Fitting a small binder to ribosomal protein uL18

The starting design is a 72-residue minibinder, two helices joined by a loop, with no reliably predicted position on its target, the large ribosomal subunit protein uL18 of Blochmanniella floridana. Every structure and binding outcome discussed here is computed, not measured.

Target sequence: MNKKLLRARRALKLRKKLYLLGSVRLVVYRSLRHMYAQIVSEDNCNVLVAASTTEKLIASKLRVTGNKEAAAVVGQVIAERAFKKGIVHVSFDRSGFKYHGRVQILAEYARQFGLKF

Starting binder: QELPGDVSAIKSPRLRRRAYLIQNVFNEAIEYLEEIDDDDDEEDIEIGREARRVARRKFNRLMKRVDRLENQ

In silico complex, binder last:
């Protein structure tokens, strides 16, 4: 048996156990026009913090709501709002998107402004 | 390298079960991290680090709640 394959399967099992343990999650979603971030409770029943380019306060700071600059602003805002609520440690949920481009930029700015993941 | 506190001393069965679950995740994360190799995927290694970090934090929070509810 390939030892690397076995370790990768253990990492997947651990990820499942971590999910079942429950965590406060930073959930991101992107569309053609907008960028969204939410921090949700462990049971997925409550949105604790949210930020998106559909908000006037955020949209007014941007020329375009669907680019990397917009993702950076959303990342900064979600982290700042999380800090005000005492939320520092989250799990990152990229909602099936690849970790690159706008998704990556949002995550990097969220980390820069205080979120740990 | 280990979580502080005595899980077996927790009086509430619900909280005790939760504490053992968290401890299991922590121990599995530690065992995984001890077995990783230089050619392992960094994303997988980060899963182990996240599991360790999250489990420790949840355990500490839970034990503070246990202390508040059962001892003072």
């Amino acid at each position: 048996m390939n030892k690397k394959l076995l370790r990768a399967r253990r990492a997947l099992k651990l990820r499942k156990k971590l999910y079942l343990l429950g965590s406060v999650r930073l959930v991101v979603y992107r569309s053609l026009r907008h960028m969204y971030a939410q921090i949700v409770s462990e049971d997925n029943c409550n949105v604790l913090v949210a930020a998106s380019t559909t908000e006037k306060l955020i949209a007014s700071k941007l020329r375009v709501t669907g680019n990397k600059e917009a993702a950076a602003v959303v990342g900064q805002v979600i982290a700042e709002r999380a800090f005000k609520k005492g939320i520092v440690h989250v799990s990152f949920d990229r909602s099936g998107f690849k970790y690159h481009g706008r998704v990556q930029i949002l995550a990097e700015y969220a980390r820069q402004f205080g979120l740990k993941f | 390298q280990e979580l502080p506190g005595d899980v077996s001393a927790i009086k509430s069965p619900r909280l005790r079960r939760r504490a053992y679950l968290i401890q299991n995740v922590f121990n599995e994360a530690i065992e995984y991290l001890e077995e990783i190799d230089d050619d392992d995927d960094e994303e997988d290694i980060e899963i182990g680090r996240e599991a360790r970090r999250v489990a420790r934090r949840k355990f500490n929070r839970l034990m503070k709640r246990v202390d508040r509810l059962e001892n003072q």

Each candidate is compared with the best design so far, called the reference. Residues belong to the binder unless marked as the target's.

Problem. Tell me whether the Leu21→Phe candidate gains or loses predicted affinity.

Solution. It gains predicted affinity and becomes the reference. The binder now takes a definite position, with Phe21, in the first helix, resting against target Leu20 and Leu21. A broad aromatic ring plausibly covers this hydrophobic patch better than leucine can.

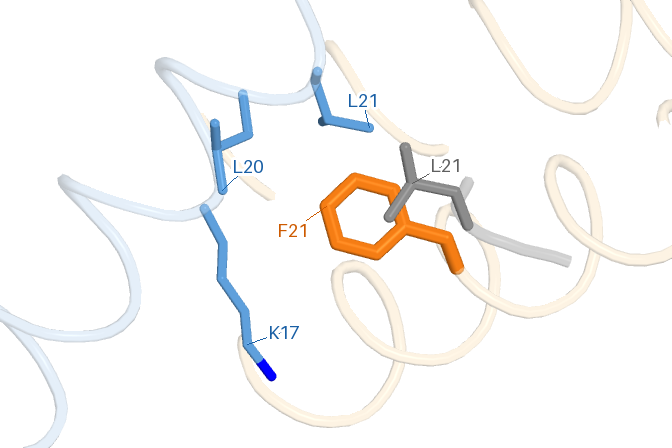
Leu21→Phe, with the old side chain gray, the new one orange, and target Lys17, Leu20 and Leu21 blue. In every panel, a dashed line is a polar contact in that particular model; only those that persist from model to model count as bonds in the text.

Problem. Is the interaction likely to be reinforced by Arg65→His?

Solution. No, it is likely left about as it is, and the reference stays. Neither side chain keeps a contact from this second-helix position. Elsewhere, Glu43 meets target Arg94 and Glu50 hydrogen-bonds to the backbone of target Phe92, without evident benefit.

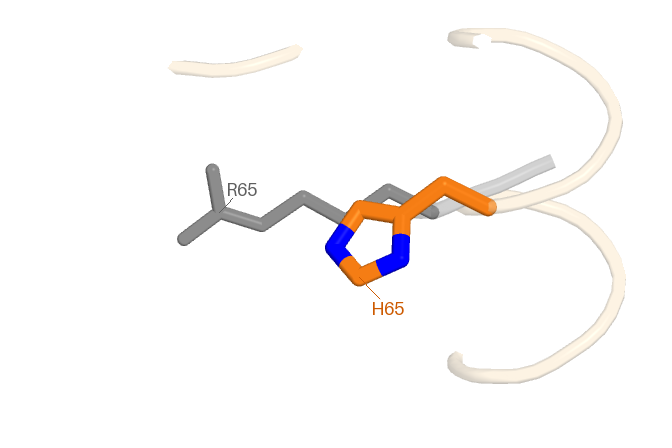
Arg65→His, with no target residue near enough to draw.

Problem. I would be grateful to learn whether Ile36→Trp is expected to keep, gain or lose binding.

Solution. It is likely to keep it, and the edit is not adopted. Like isoleucine, tryptophan at this loop position only grazes target Arg7. Tyr32 and Glu35 pick up contacts with that arginine, and Tyr32 with target Arg10, while the Asp39 backbone loses its hydrogen bond to target Lys4.

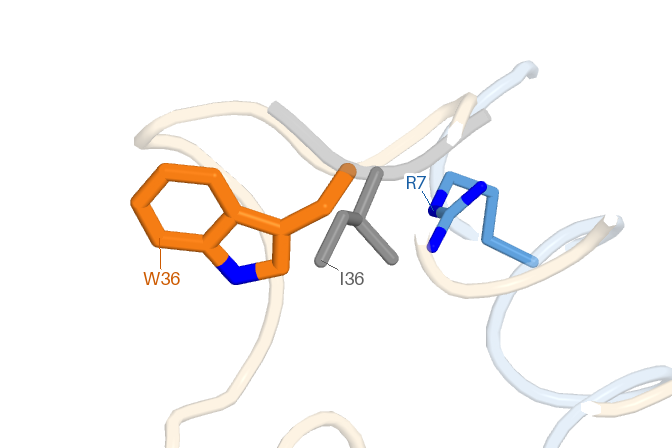
Ile36→Trp beside target Arg7.

Problem. Does Ile47→Asp improve complementarity at the interface?

Solution. No, predicted binding worsens, so Ile47 stays. From the second helix, isoleucine lies against target Leu14 and Arg15; with aspartate, the binder has no dependable placement. An acid might seem a natural partner for arginine, but this site apparently prefers nonpolar contact with the leucine and the arginine's carbon chain.

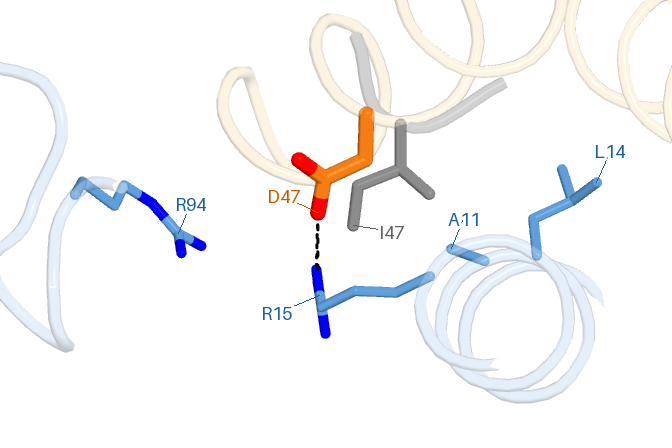
Ile47→Asp with target Ala11, Leu14, Arg15 and Arg94.

Problem. Tell me whether Ala29→Ile raises or lowers predicted affinity.

Solution. It lowers predicted affinity sharply and is dropped. Ala29, in the first helix, just brushes target Leu14, and with isoleucine the binder's position becomes uncertain. A light contact need not mean spare room: the branched side chain probably crowds a close approach between helices.

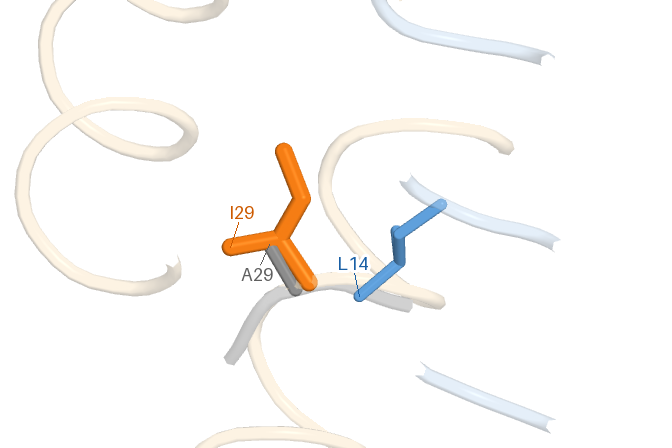
Ala29→Ile in overlay, beside target Leu14.

Problem. Is Ile36→Ala likely to reinforce the interaction?

Solution. Yes, it is likely reinforced, and Ala36 joins Phe21 in the reference. Position 36 still only grazes target Arg7. That arginine gains a backbone hydrogen bond from Tyr32 and a salt bridge from Glu35, Tyr32 settles against target Arg10, and Asp39 releases target Lys4. Tryptophan brings the same shifts with no predicted gain, so these contacts alone do not explain alanine's advantage.

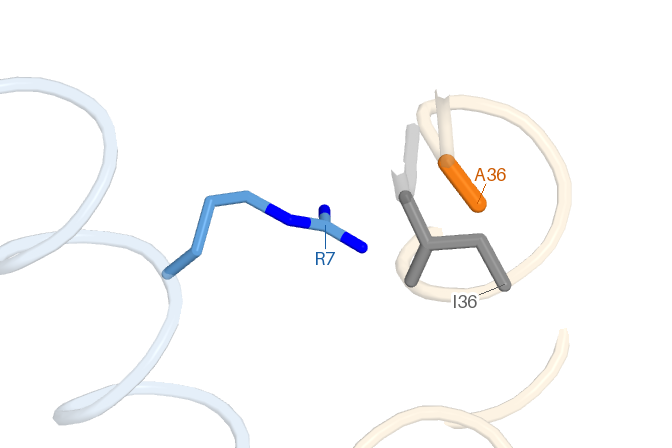
Ile36→Ala beside target Arg7.

Problem. Should we expect a candidate with both Ile30→Val and Ala36→Ile to keep, gain or lose binding?

Solution. It is likely to lose binding, and the reference stands. Position 30, in the first helix, has no lasting target contact either way, and position 36 still skims target Arg7. Ala29 and Asp39 gain contacts, but the Tyr32 and Glu35 bonds to target Arg7 vanish, as does the Asp37 salt bridge to target Lys3. This candidate alone cannot separate the two edits.

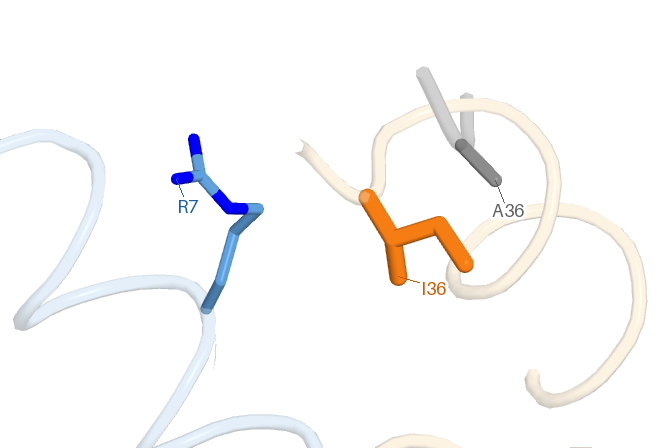
Ala36→Ile beside target Arg7.

Problem. Does Ile30→Val by itself improve complementarity?

Solution. No, predicted binding is essentially unchanged, and Ile30 stays. Neither residue engages the target, though Arg61 loses its salt bridge to target Glu42. This points to the return of Ile36 as the cause of the paired candidate's loss.

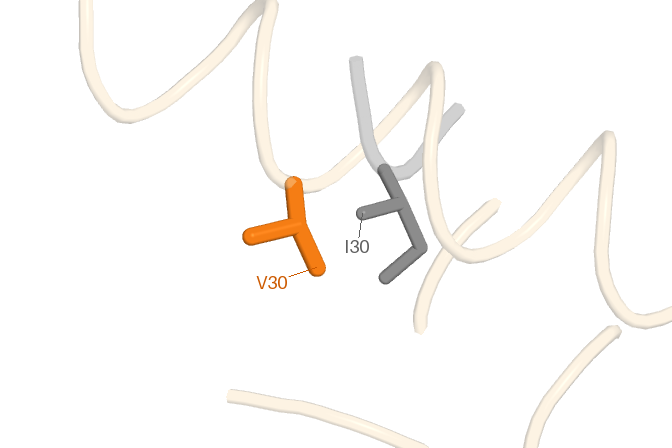
Ile30→Val, with no target residue close enough to show.

Problem. Tell me whether the Arg61→Leu candidate gains or loses predicted affinity.

Solution. Neither; predicted affinity is about the same, and Arg61 is retained. In the second helix, leucine gives up the salt bridge to target Glu42 and makes no steady contact of its own. That charge pair seems to contribute little, as is common when water competes for both partners.

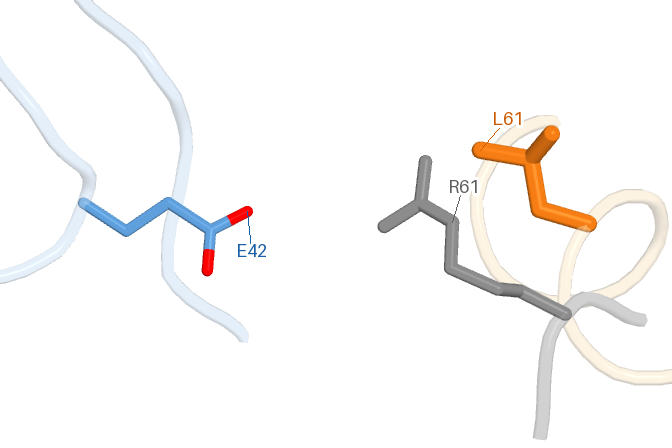
Arg61→Leu beside target Glu42.

Problem. Is the interaction likely to be reinforced by Val25→Tyr?

Solution. No, it is likely undermined severely, so Val25 stays. This first-helix valine nestles against target Lys17 and Leu21, whereas the tyrosine candidate finds no convincing placement. The space probably suits a compact hydrophobic group and cannot hold a phenol ring.

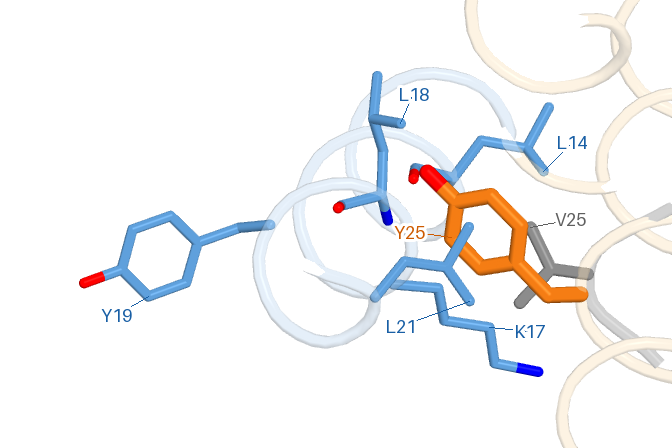
Val25→Tyr in overlay, with target Leu14, Lys17, Leu18, Tyr19 and Leu21.

Problem. I would be grateful to learn whether Arg18→Asn is expected to keep, gain or lose binding.

Solution. It is likely to gain a great deal, and Asn18 enters the reference. Arg18, in the first helix, hydrogen-bonds to the backbone of target Leu21. Asparagine instead bonds to target Gln38 and the backbone of target Asn44, and leans on target Val40. Nearby, Arg14 reaches target Gln38 and Val47, and Arg17 meets target Tyr29, while Glu28, Glu50 and Lys58 give up contacts. The short, neutral amide, able both to donate and to accept hydrogen bonds, seems to let this end of the helix settle onto the target's strands.

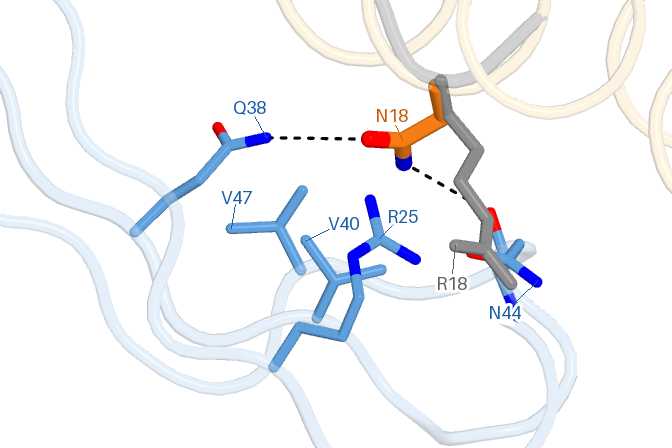
Arg18→Asn in overlay, with target Arg25, Gln38, Val40, Asn44 and Val47.

Problem. Do Ile47→Trp and Ala51→Lys together improve complementarity?

Solution. No, predicted binding worsens greatly, and neither edit is kept. In the reference, Ile47 rests on target Leu14 and Arg15, and Ala51, a turn along the second helix, lightly touches target Leu14 and Leu18. The candidate cannot be placed reliably. Excess bulk or a charge among leucines could be responsible, but we cannot assign the loss to either edit.

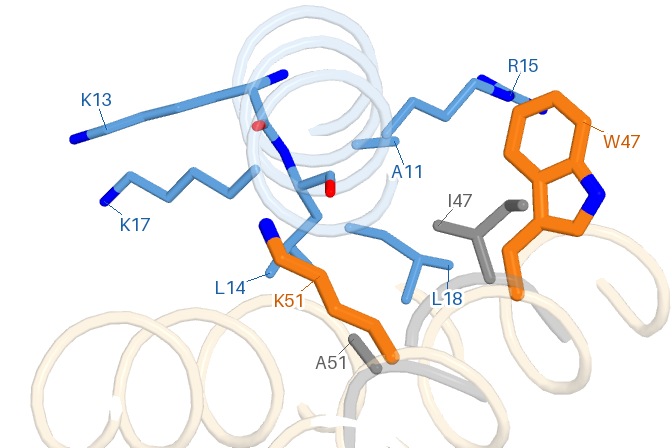
Ile47→Trp and Ala51→Lys in overlay, with target residues including Leu14, Arg15 and Leu18.

Problem. Tell me whether pairing Arg14→Ala with Arg65→His gains or loses predicted affinity.

Solution. It gains predicted affinity, and both edits pass into the reference. Ala14 only skims target Gln38 and Val47, where arginine makes fuller contact. His65 preserves Arg65's packing and backbone hydrogen bond with target Cys45, but not its bond to target Asn46. Leu15 now meets target Cys45 and Arg17 hydrogen-bonds to target Tyr29, while Asn18 leaves target Val40 and Arg61 leaves target Cys45. Neither edit can claim the credit, since the earlier neutral result for His65 comes from a design in which that position is off the target.

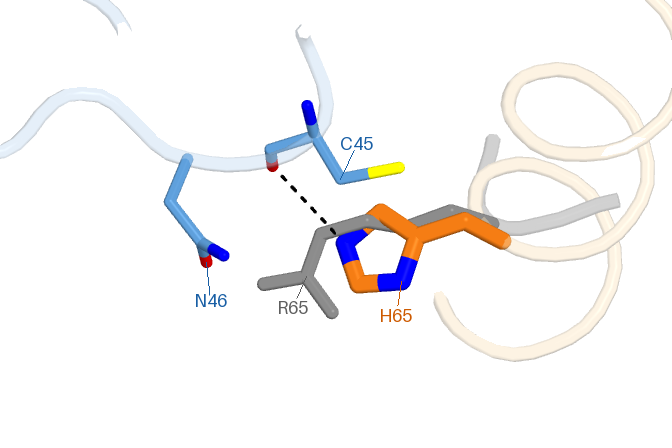
Arg65→His with target Cys45 and Asn46.

Problem. Is Tyr32→Val likely to reinforce the interaction?

Solution. No, it is likely left much as it is, and Tyr32 remains. Late in the first helix, tyrosine spreads over target Arg7, Arg10, Ala11 and Leu14; valine keeps only target Arg10 and Leu14. Among other shifts, Glu35 loses its salt bridge to target Arg7, while Asp37 gains one there and Glu31 pairs with target Arg10. These exchanges may offset the smaller footprint.

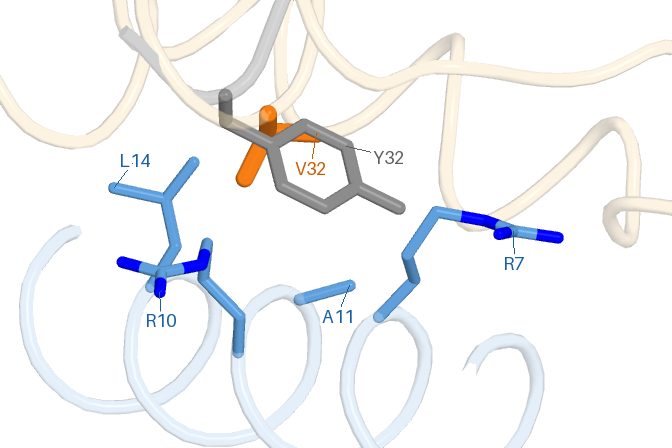
Tyr32→Val with target Arg7, Arg10, Ala11 and Leu14.

Problem. Would you expect the Arg17→Ala candidate to keep, gain or lose binding?

Solution. It is likely to lose binding, so Arg17 stays. From the first helix, arginine hydrogen-bonds to target Tyr29 and Gln38 and lies against that tyrosine. Alanine holds no contact at all, which suggests that arginine's reach and polar tip matter here.

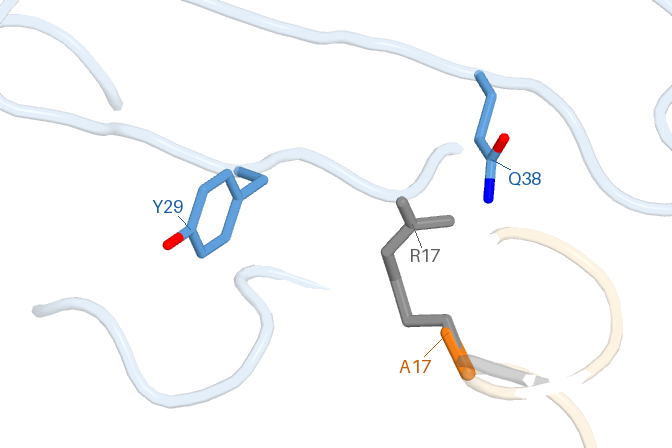
Arg17→Ala with target Tyr29 and Gln38.

Problem. Does Ala51→Met improve complementarity at the interface?

Solution. No, predicted binding worsens greatly, and Ala51 stays. Alanine sits against target Leu14, and methionine reaches target Leu18 as well. Val25 and Asp39 also gain contacts, but Phe21 parts from target Leu20 and Arg25, and Arg17 loses its hydrogen bond to target Tyr29. The longer side chain may act as a wedge, disturbing distant contacts. A need for small size would also fit the earlier candidate containing Lys51.

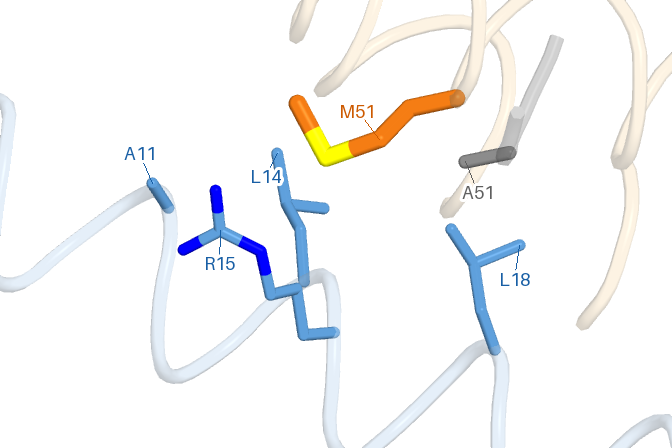
Ala51→Met with target Ala11, Leu14, Arg15 and Leu18.

Problem. Tell me whether Asp39→Pro together with Ala55→Thr raises or lowers predicted affinity.

Solution. The pair lowers predicted affinity and is set aside. In the loop, proline loses aspartate's faint contact with target Lys4; in the second helix, threonine brushes target Leu21 as alanine does. Salt bridges from Asp37 to target Lys3 and Asp40 to target Arg7 disappear, while Glu31 pairs with target Arg10 and Asp44 trades target Ala11 for target Arg7. Proline may reshape the acidic loop, but neither edit is tested alone.

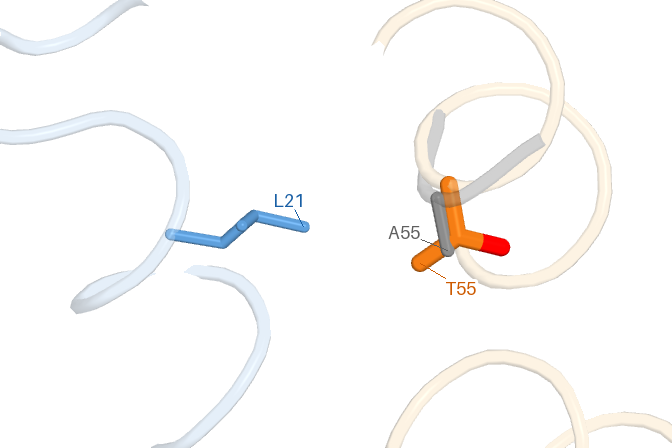
Ala55→Thr beside target Leu21.

Problem. Is the interaction likely to be reinforced by Asp37→Tyr?

Solution. No, it is likely undermined badly, and Asp37 stays. The loop aspartate forms a salt bridge with target Lys3, whereas tyrosine finds no steady partner. Tyr32, Glu35 and Asp40 also lose their bonds to target Arg7. Asp39 forms new bridges to target Lys3 and Arg7, apparently without making up the loss, so the placement of the loop's negative charges seems to matter.

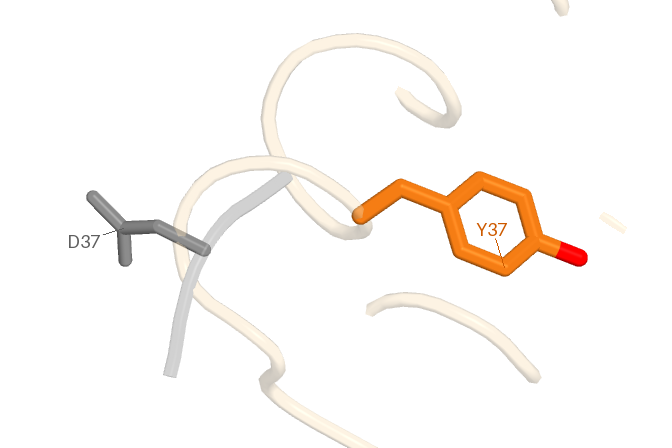
Asp37→Tyr in overlay, with no target residue near enough to draw.

The best design overall carries Arg14→Ala, Arg18→Asn, Leu21→Phe, Ile36→Ala and Arg65→His. It is predicted to bind far better than the start, with a confidently modelled interface.

Final binder: QELPGDVSAIKSPALRRNAYFIQNVFNEAIEYLEEADDDDDEEDIEIGREARRVARRKFNRLMKHVDRLENQ

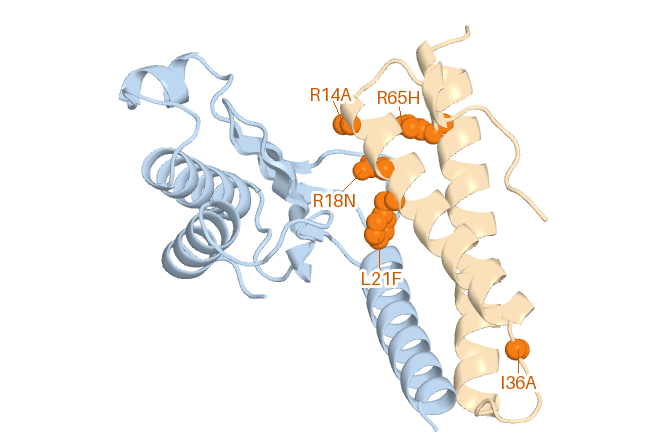
The whole final complex, with the target pale blue, the binder pale orange, and side chains that differ from the start as orange spheres.

What, then, does this target want? Along its helix, the predictions favor a closely fitted nonpolar surface over target Leu14, Leu18, Leu20 and Leu21 and their neighbors: an aromatic Phe21, a compact Val25, an aliphatic Ile47, and small alanines at 29 and 51. They disfavor extra bulk at 25, 29 or 51 and an acid at 47, although Tyr32 can shrink to valine at little apparent cost.

At the target's strands and adjoining loop, they favor a short amide at 18 and a long hydrogen-bond donor, arginine, at 17. Ala14 and His65 are supported only as a pair, and Arg61 appears replaceable in the design where it is tested.

Opposite target Lys3, Arg7 and Arg10, they favor a small residue at 36 among the acids Glu35, Asp37 and Asp40, with the most direct evidence for Asp37. They argue against trading that acid for an aromatic ring, or combining proline at 39 with threonine at 55.